The target is bifunctional coenzyme PQQ synthesis protein C/D from Pseudonocardiaceae.

Target sequence: MAKPKLRTGVRLTYDRTRETHVLLFPEGVLVPNATAAAVLGLCDGEATVEEITASLGERYSGVRTQEVVALLEKLADRQVVRWT

Starting minibinder: SAEERYLRVARESMAFAKRQGSTLGQAIEYILAEVAQEAFGDHSKDAVIEVPVQGDEVSDELIDSVAEAANYSEEEKRELRRIARRIMPRVLQ

In silico complex, binder last:
């Protein structure tokens, strides 16, 4: 199974003043919502998409593998995430 | 006022971007995303708001990209352009 990992130079940070997560990478900035930030925080190259989905299901209702895959595919197209 | 609220958000976002060592383009993108969220709210539960930087200037194309990434209506896109034209010069000076 594919295991997503943040590419080198990509940083997921938290702006405490704005109370928002910020994803910084050489080509730009993304502001993920809470669910997307949680997915990105688990993209360490060790967890499968299914394991990530299961972990999110402990905190968020209605998280489906399809939605996680779709998000990760967009991020991979943006060269924010790679598959290992 | 609404403008003062947006300017405060923009200044806070700029300060954060500077602390992170962001490029000017990254800072502009973050500011626009946060101001838009303050003005219109979050229309997507799992969307990422920004597309890659096209340069270091505030342009209608960049503003449109932010609005499209956040799934804003055409009316919200037009209003974002109006807001950005008023506040960004004040933040970037």
């Amino acid at each position: 199974m594919a295991k997503p990992k943040l590419r080198t130079g990509v940083r997921l940070t938290y702006d405490r003043t704005r109370e928002t997560h910020v994803l910084l990478f050489p080509e730009g900035v993304l502001v993920p919502n809470a669910t997307a930030a949680a997915v990105l925080g688990l993209c360490d190259g060790e967890a499968t998409v299914e394991e990530i989905t299961a972990s999110l299901g402990e905190r968020y209702s209605g998280v489906r593998t399809q939605e996680v895959v779709a998000l990760l595919e967009k991020l991979a197209d943006r060269q924010v995430v790679r598959w290992t | 006022s609404a403008e003062e609220r947006y300017l405060r958000v923009a200044r806070e976002s700029m300060a954060f971007a500077k602390r992170q060592g962001s490029t000017l383009g990254q800072a502009i993108e973050y500011i626009l995303a946060e101001v838009a969220q303050e003005a219109f709210g979050d229309h997507s539960k799992d969307a990422v708001i920004e597309v890659p930087v096209q340069g270091d200037e505030v342009s209608d194309e960049l503003i449109d990209s932010v609005a499209e990434a956040a799934n804003y209506s055409e009316e919200e896109k037009r209003e974002l352009r109006r807001i950005a034209r008023r506040i960004m010069p004040r933040v970037l000076q």

All structures and outcomes here are computed predictions, and none has been tested in the lab.

## Candidate 1: S22M+A47G

Both replacements fall in binder loops, where Ser22 grazes the target's Leu24 and Ala47 brushes its Val31, Pro32 and Asn33. Predicted affinity increases greatly, making this the current lead.

Met22 now rests against Leu24, and Gly47 forms a backbone hydrogen bond with Asn33. A longer nonpolar side chain probably covers the leucine better, while glycine may let the loop bend into bonding position. Either could account for the gain.

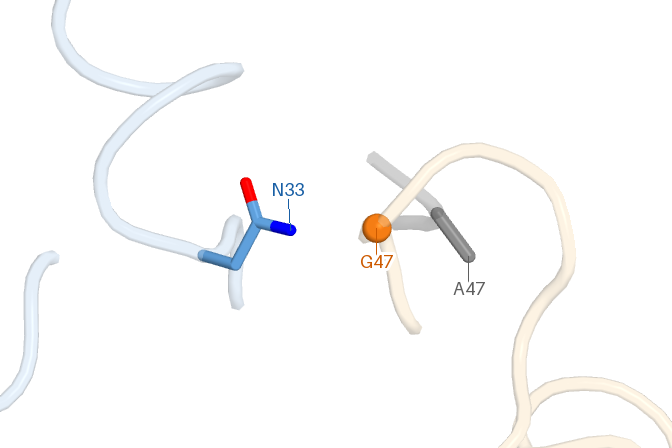
A47G beside target Asn33, with the old side chain in gray, the new residue in orange and target residues in blue. Only one of the repeated predictions is pictured each time, with dashes for its possible hydrogen bonds; a bond that most other predictions lack is treated as absent in the text.

## Candidate 2: M22I+V53H

The binder's Met22 contacts target Leu24, while Val53, in a loop, lies against target Glu27 and Gly28. The pair is predicted to be harmless, and the lead stays.

Ile22 still reaches Leu24, suggesting that another hydrophobic residue can serve. His53 gives up valine's packing but retains its backbone bond to Glu27.

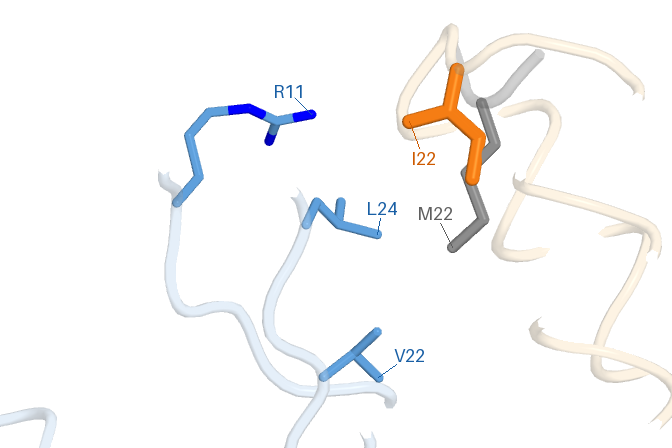
M22I with target Arg11, Val22 and Leu24.

## Candidate 3: Q26Y+E50K

Gln26, in the binder's second helix, hydrogen-bonds to the backbone of target Phe25. Loop residue Glu50 touches target Leu30 and forms a salt bridge with Arg78. This candidate comes out far behind in the prediction.

No reliable binding pose emerges. Tyrosine may crowd the target backbone, and lysine may repel Arg78, but their effects cannot be separated.

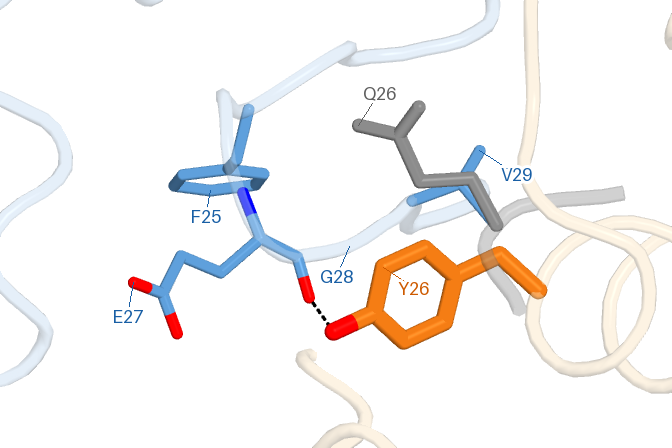
Q26Y with target Phe25, Glu27, Gly28 and Val29.

## Candidate 4: P52H

The binder's loop residue Pro52 only skims target Glu27. With histidine there, predicted affinity is essentially unchanged, so proline stays.

His52 leans on target Phe25, but elsewhere binder Tyr30 loses touch with target Val29, among other shifts. The gains and losses may cancel.

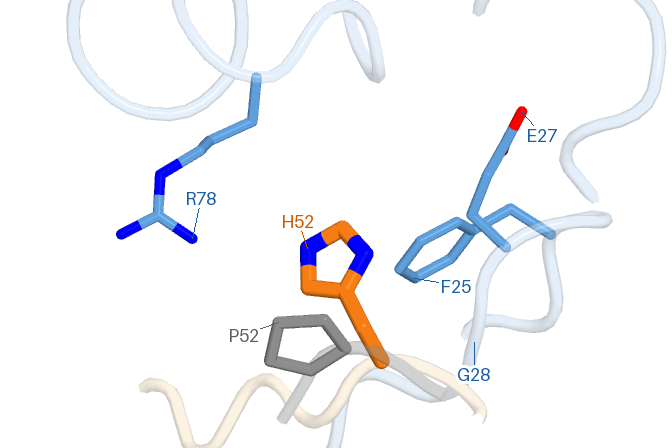
P52H with target Phe25, Glu27, Gly28 and Arg78.

## Candidate 5: Q26R

This time binder Gln26, which bonds to the target's Phe25 backbone and touches Val29, changes alone. The replacement is computed to be strongly unfavorable.

Arg26 keeps those contacts and adds a bond to the backbone of target Pro26. However, binder Glu34 leaves target Thr20, and binder Gln20 loses a backbone bond to target Arg11. Accommodating the longer, charged side chain may strain the wider interface.

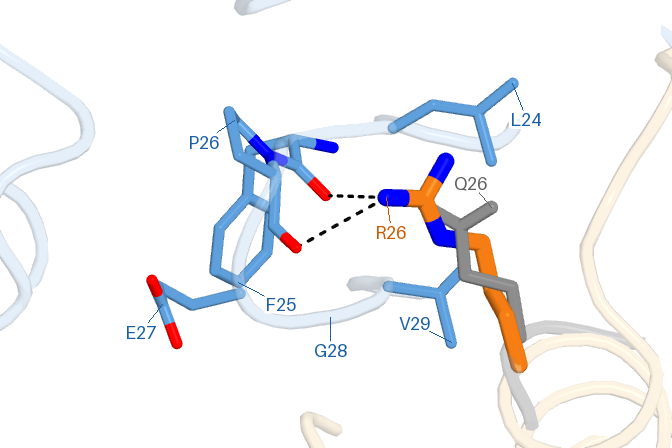
Q26R beside the target stretch from Leu24 to Val29.

## Candidate 6: A33I

Ala33, in the binder's second helix, scarcely reaches target Val31. The modelled interface improves, and this becomes the current lead.

Ile33 settles against Val31 with no other contact changes. The larger hydrophobic side chain probably fills space that alanine leaves empty.

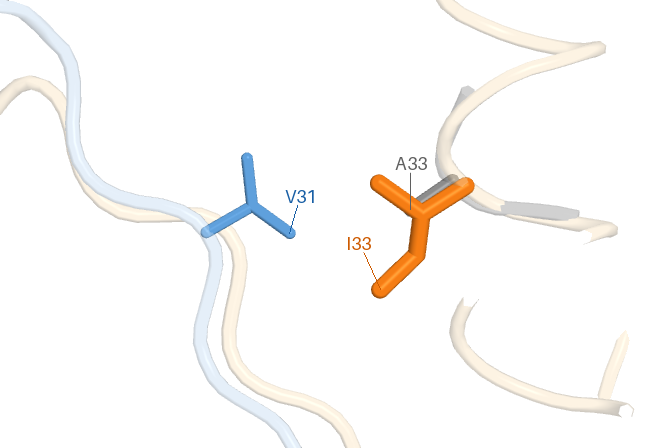
A33I beside target Val31.

## Candidate 7: D46E

The binder's loop residue Asp46 forms a salt bridge with Lys74 on a target helix. Glutamate comes out level in the prediction and is not kept.

Glu46 preserves the bridge and touches target Leu71. With the charge unchanged, extra reach appears to add little.

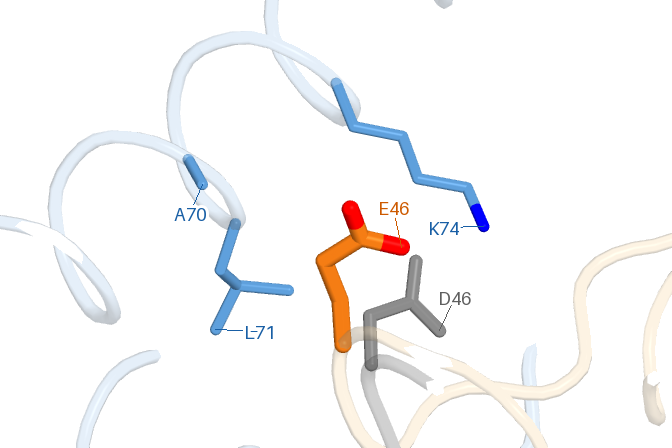
D46E with target Ala70, Leu71 and Lys74.

## Candidate 8: M22V+I33R

The binder's Met22 and Ile33 cover target Leu24 and Val31, respectively. Predicted affinity decreases sharply.

Both new residues reach the same partners, but the binder shifts and its Gly47 loses the backbone bond to target Asn33. Arginine's charge probably suits the nonpolar Val31 poorly, though the shorter Val22 may contribute too.

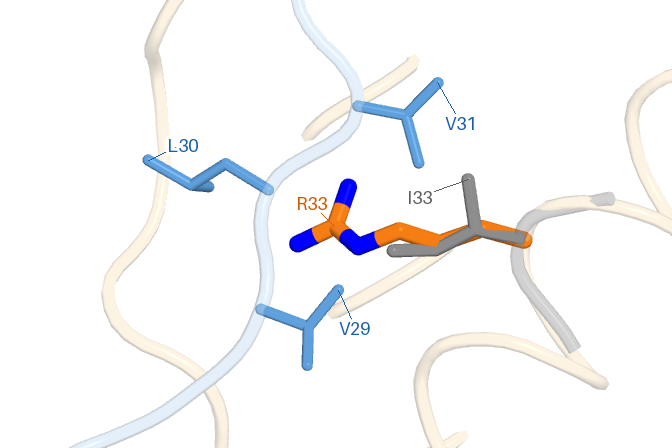
I33R with target Val29, Leu30 and Val31.

## Candidate 9: V51T

Val51, in a binder loop, pairs backbone to backbone with target Val29. Threonine comes out ahead in the prediction and joins the current lead.

Thr51 makes no lasting target contact, and binder Val53 also lets go. Meanwhile, binder Gln26 and Glu29 gain hydrogen bonds to the target backbone at Gly28 and Val29. A more polar loop residue may let the second helix settle differently, but the contacts do not clearly explain the gain.

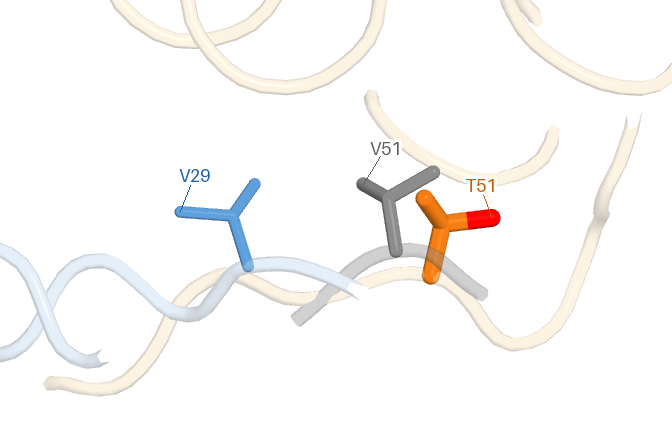
V51T near target Val29.

## Candidate 10: E34D

From the binder's second helix, Glu34 makes a salt bridge with target Arg18 and a hydrogen bond with Thr20. Shortening it is predicted to be harmless, and the lead stands.

Asp34 still touches Arg18, but loses both polar interactions and sits near the like charge of target Asp15. These contacts leave the lack of a penalty unexplained.

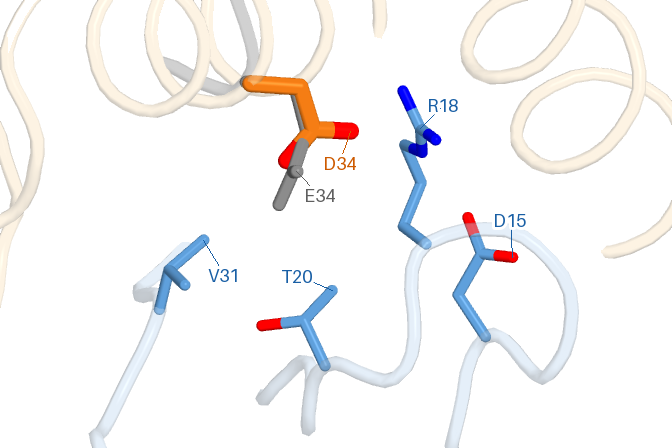
E34D with target Asp15, Arg18, Thr20 and Val31.

## Candidate 11: F16H+E38W

Phe16, in the binder's first helix, lies across target Thr13, Tyr14, Asp15 and Val22. Glu38, in its second helix, pairs with target Arg18. The modelled interface deteriorates.

His16 hydrogen-bonds to Thr13 but loses Tyr14 and Val22, while Trp38 hardly meets Arg18. Reduced packing, the missing salt bridge or both may be responsible.

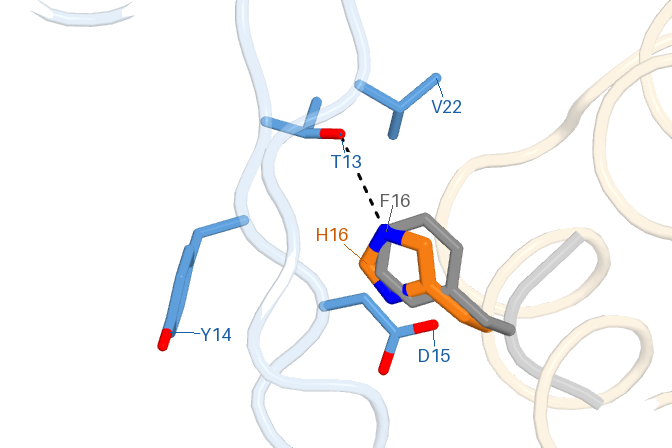
F16H with target Thr13, Tyr14, Asp15 and Val22.

## Candidate 12: E34M+E50I

The binder's Glu34 and Glu50 form salt bridges with target Arg18 and Arg78, respectively. Removing both charges leaves predicted affinity about the same, and neither replacement is adopted.

Met34 lies along target Arg18, Thr20 and Val31, while Ile50 bonds to Arg78 through its backbone. New packing and rearranged loop contacts may compensate for the bridges.

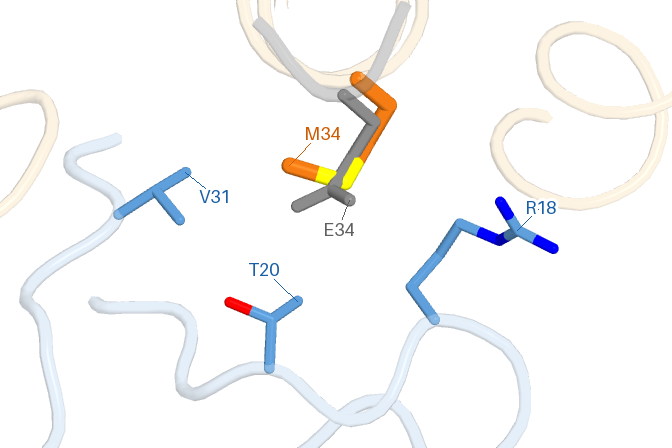
E34M with target Arg18, Thr20 and Val31.

## Candidate 13: S13W

Ser13, in the binder's first helix, makes only glancing contact with target Arg18. Tryptophan is predicted to be very harmful.

Trp13 presses on Arg18, but binder Val9, Glu12 and Phe16 lose their packing against target Arg18, Thr17 and Thr13, respectively. The bulky ring probably wedges its neighbors away from the surface.

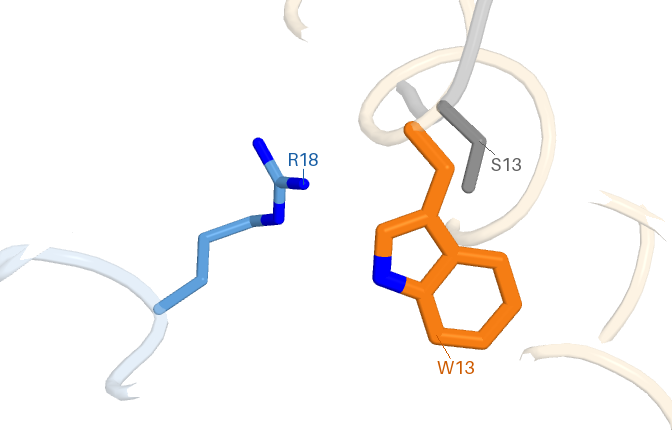
S13W beside target Arg18.

## Candidate 14: F16I+E38Y

Binder Phe16 spans the target strands around Tyr14 and Val22, and Glu38 complements the charge of target Arg18. Replacing them this way is computed to be highly unfavorable.

Ile16 touches only target Asp15 and Arg18, and Tyr38 finds no stable partner. Isoleucine may be a poor substitute for a broad, flat ring, although the salt bridge again disappears at the same time.

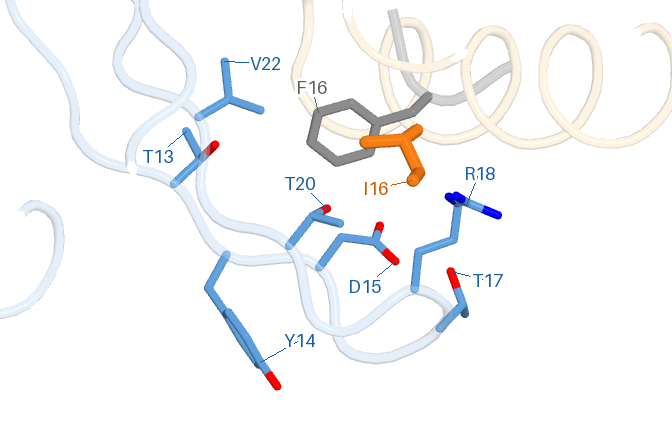
F16I with nearby target residues, including Thr13, Tyr14, Asp15, Arg18 and Val22.

## Candidate 15: E29Y+G47Q

Glu29, in the binder's second helix, and loop residue Gly47 hydrogen-bond to the target backbone at Val29 and Asn33, respectively. Predicted affinity decreases steeply.

Both bonds vanish, as does the backbone pairing of binder Ile49 with target Val31, though Tyr29 still touches Val29. The loop may need a shape that favors glycine, but tyrosine's bulk could also matter.

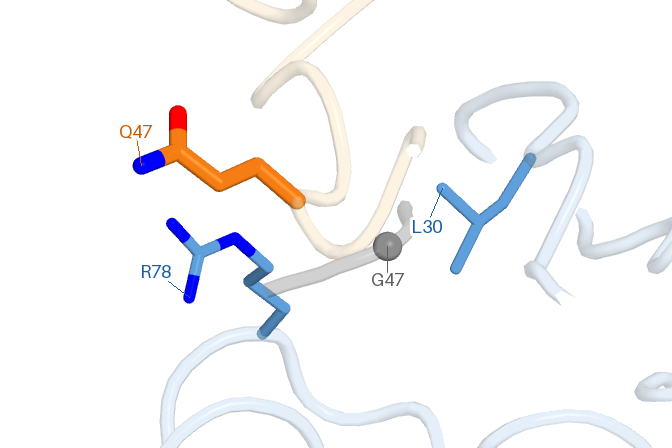
G47Q with target Leu30 and Arg78, the old binder overlaid on the new pose.

## Candidate 16: E29G

Binder Glu29 both touches target Val29 and bonds to its backbone. Removing the side chain is computed to be neutral, so the lead is retained.

Gly29 has little contact with Val29, but binder Thr51 and Val53 pair with the target backbone at Val29 and Glu27. The loop may make up for what the helix gives away.

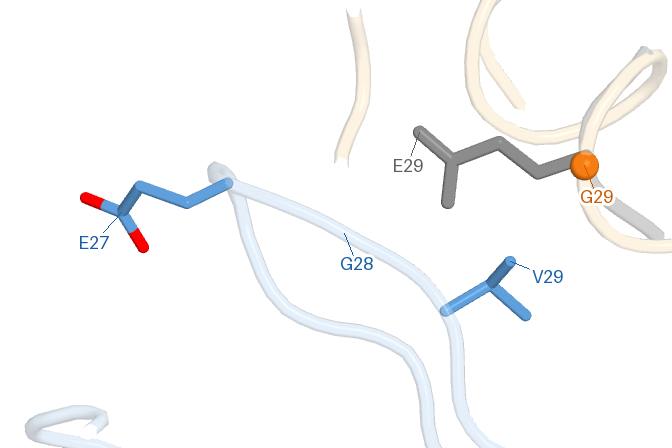
E29G with target Glu27, Gly28 and Val29.

## Candidate 17: Q37I+E50W

Gln37, in the binder's second helix, sits at the edge of target Val31, while Glu50 contacts target Leu30 and Arg78. The candidate roughly ties with the current lead in the prediction and is set aside.

Ile37 remains peripheral. Trp50 spreads over target Phe25, Leu30 and Arg78, perhaps trading the salt bridge for packing of similar value.

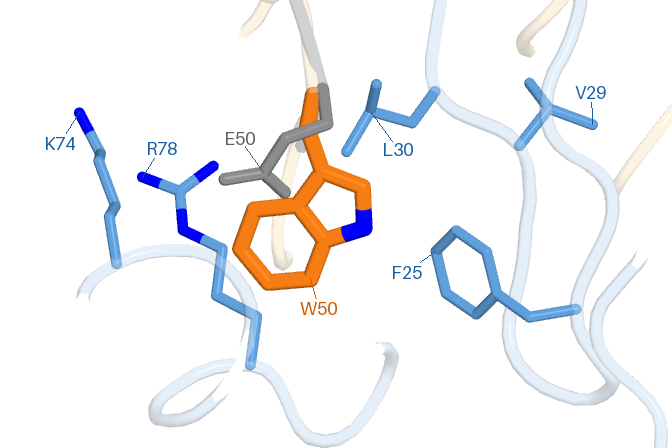
E50W with target Phe25, Val29, Leu30, Lys74 and Arg78.

## What this target wants

The best design overall is candidate 9, carrying S22M+A33I+A47G+V51T. It comes out far ahead of the start in the prediction, with a confidently modelled interface.

Final sequence: SAEERYLRVARESMAFAKRQGMTLGQAIEYILIEVAQEAFGDHSKDGVIETPVQGDEVSDELIDSVAEAANYSEEEKRELRRIARRIMPRVLQ

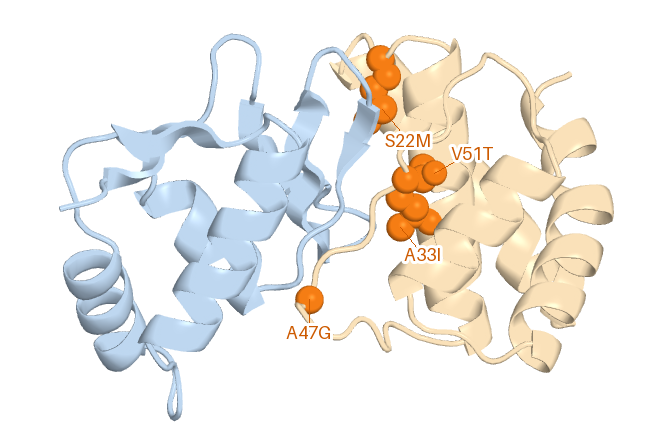
The final complex, with the target pale blue, the binder pale orange and side chains that differ from the start as orange spheres.

The predictions favor nonpolar cover for the target's strands: binder Phe16 across Thr13 to Asp15 and Val22, methionine or isoleucine at binder position 22 against Leu24, and binder Ile33 against Val31. Of these, only Ile33 is tested alone. Binder Tyr30, never varied, adds packing and hydrogen bonds on the same surface.

They also favor bonds to the target backbone from binder Gln26, Gly47 and Ile49, along with threonine at binder position 51, whose benefit seems indirect. Acidic binder residues face target Arg18, Lys74 and Arg78, although binder positions 34 and 50 also accept the hydrophobic replacements tried.

In the binder, the predictions argue against tryptophan's bulk at position 13 and arginine at 26. Less certainly, because the replacements come in pairs, they discourage positive charge at 33 or 50, tyrosine at 26 or 29, and giving up Phe16, Glu38 or Gly47.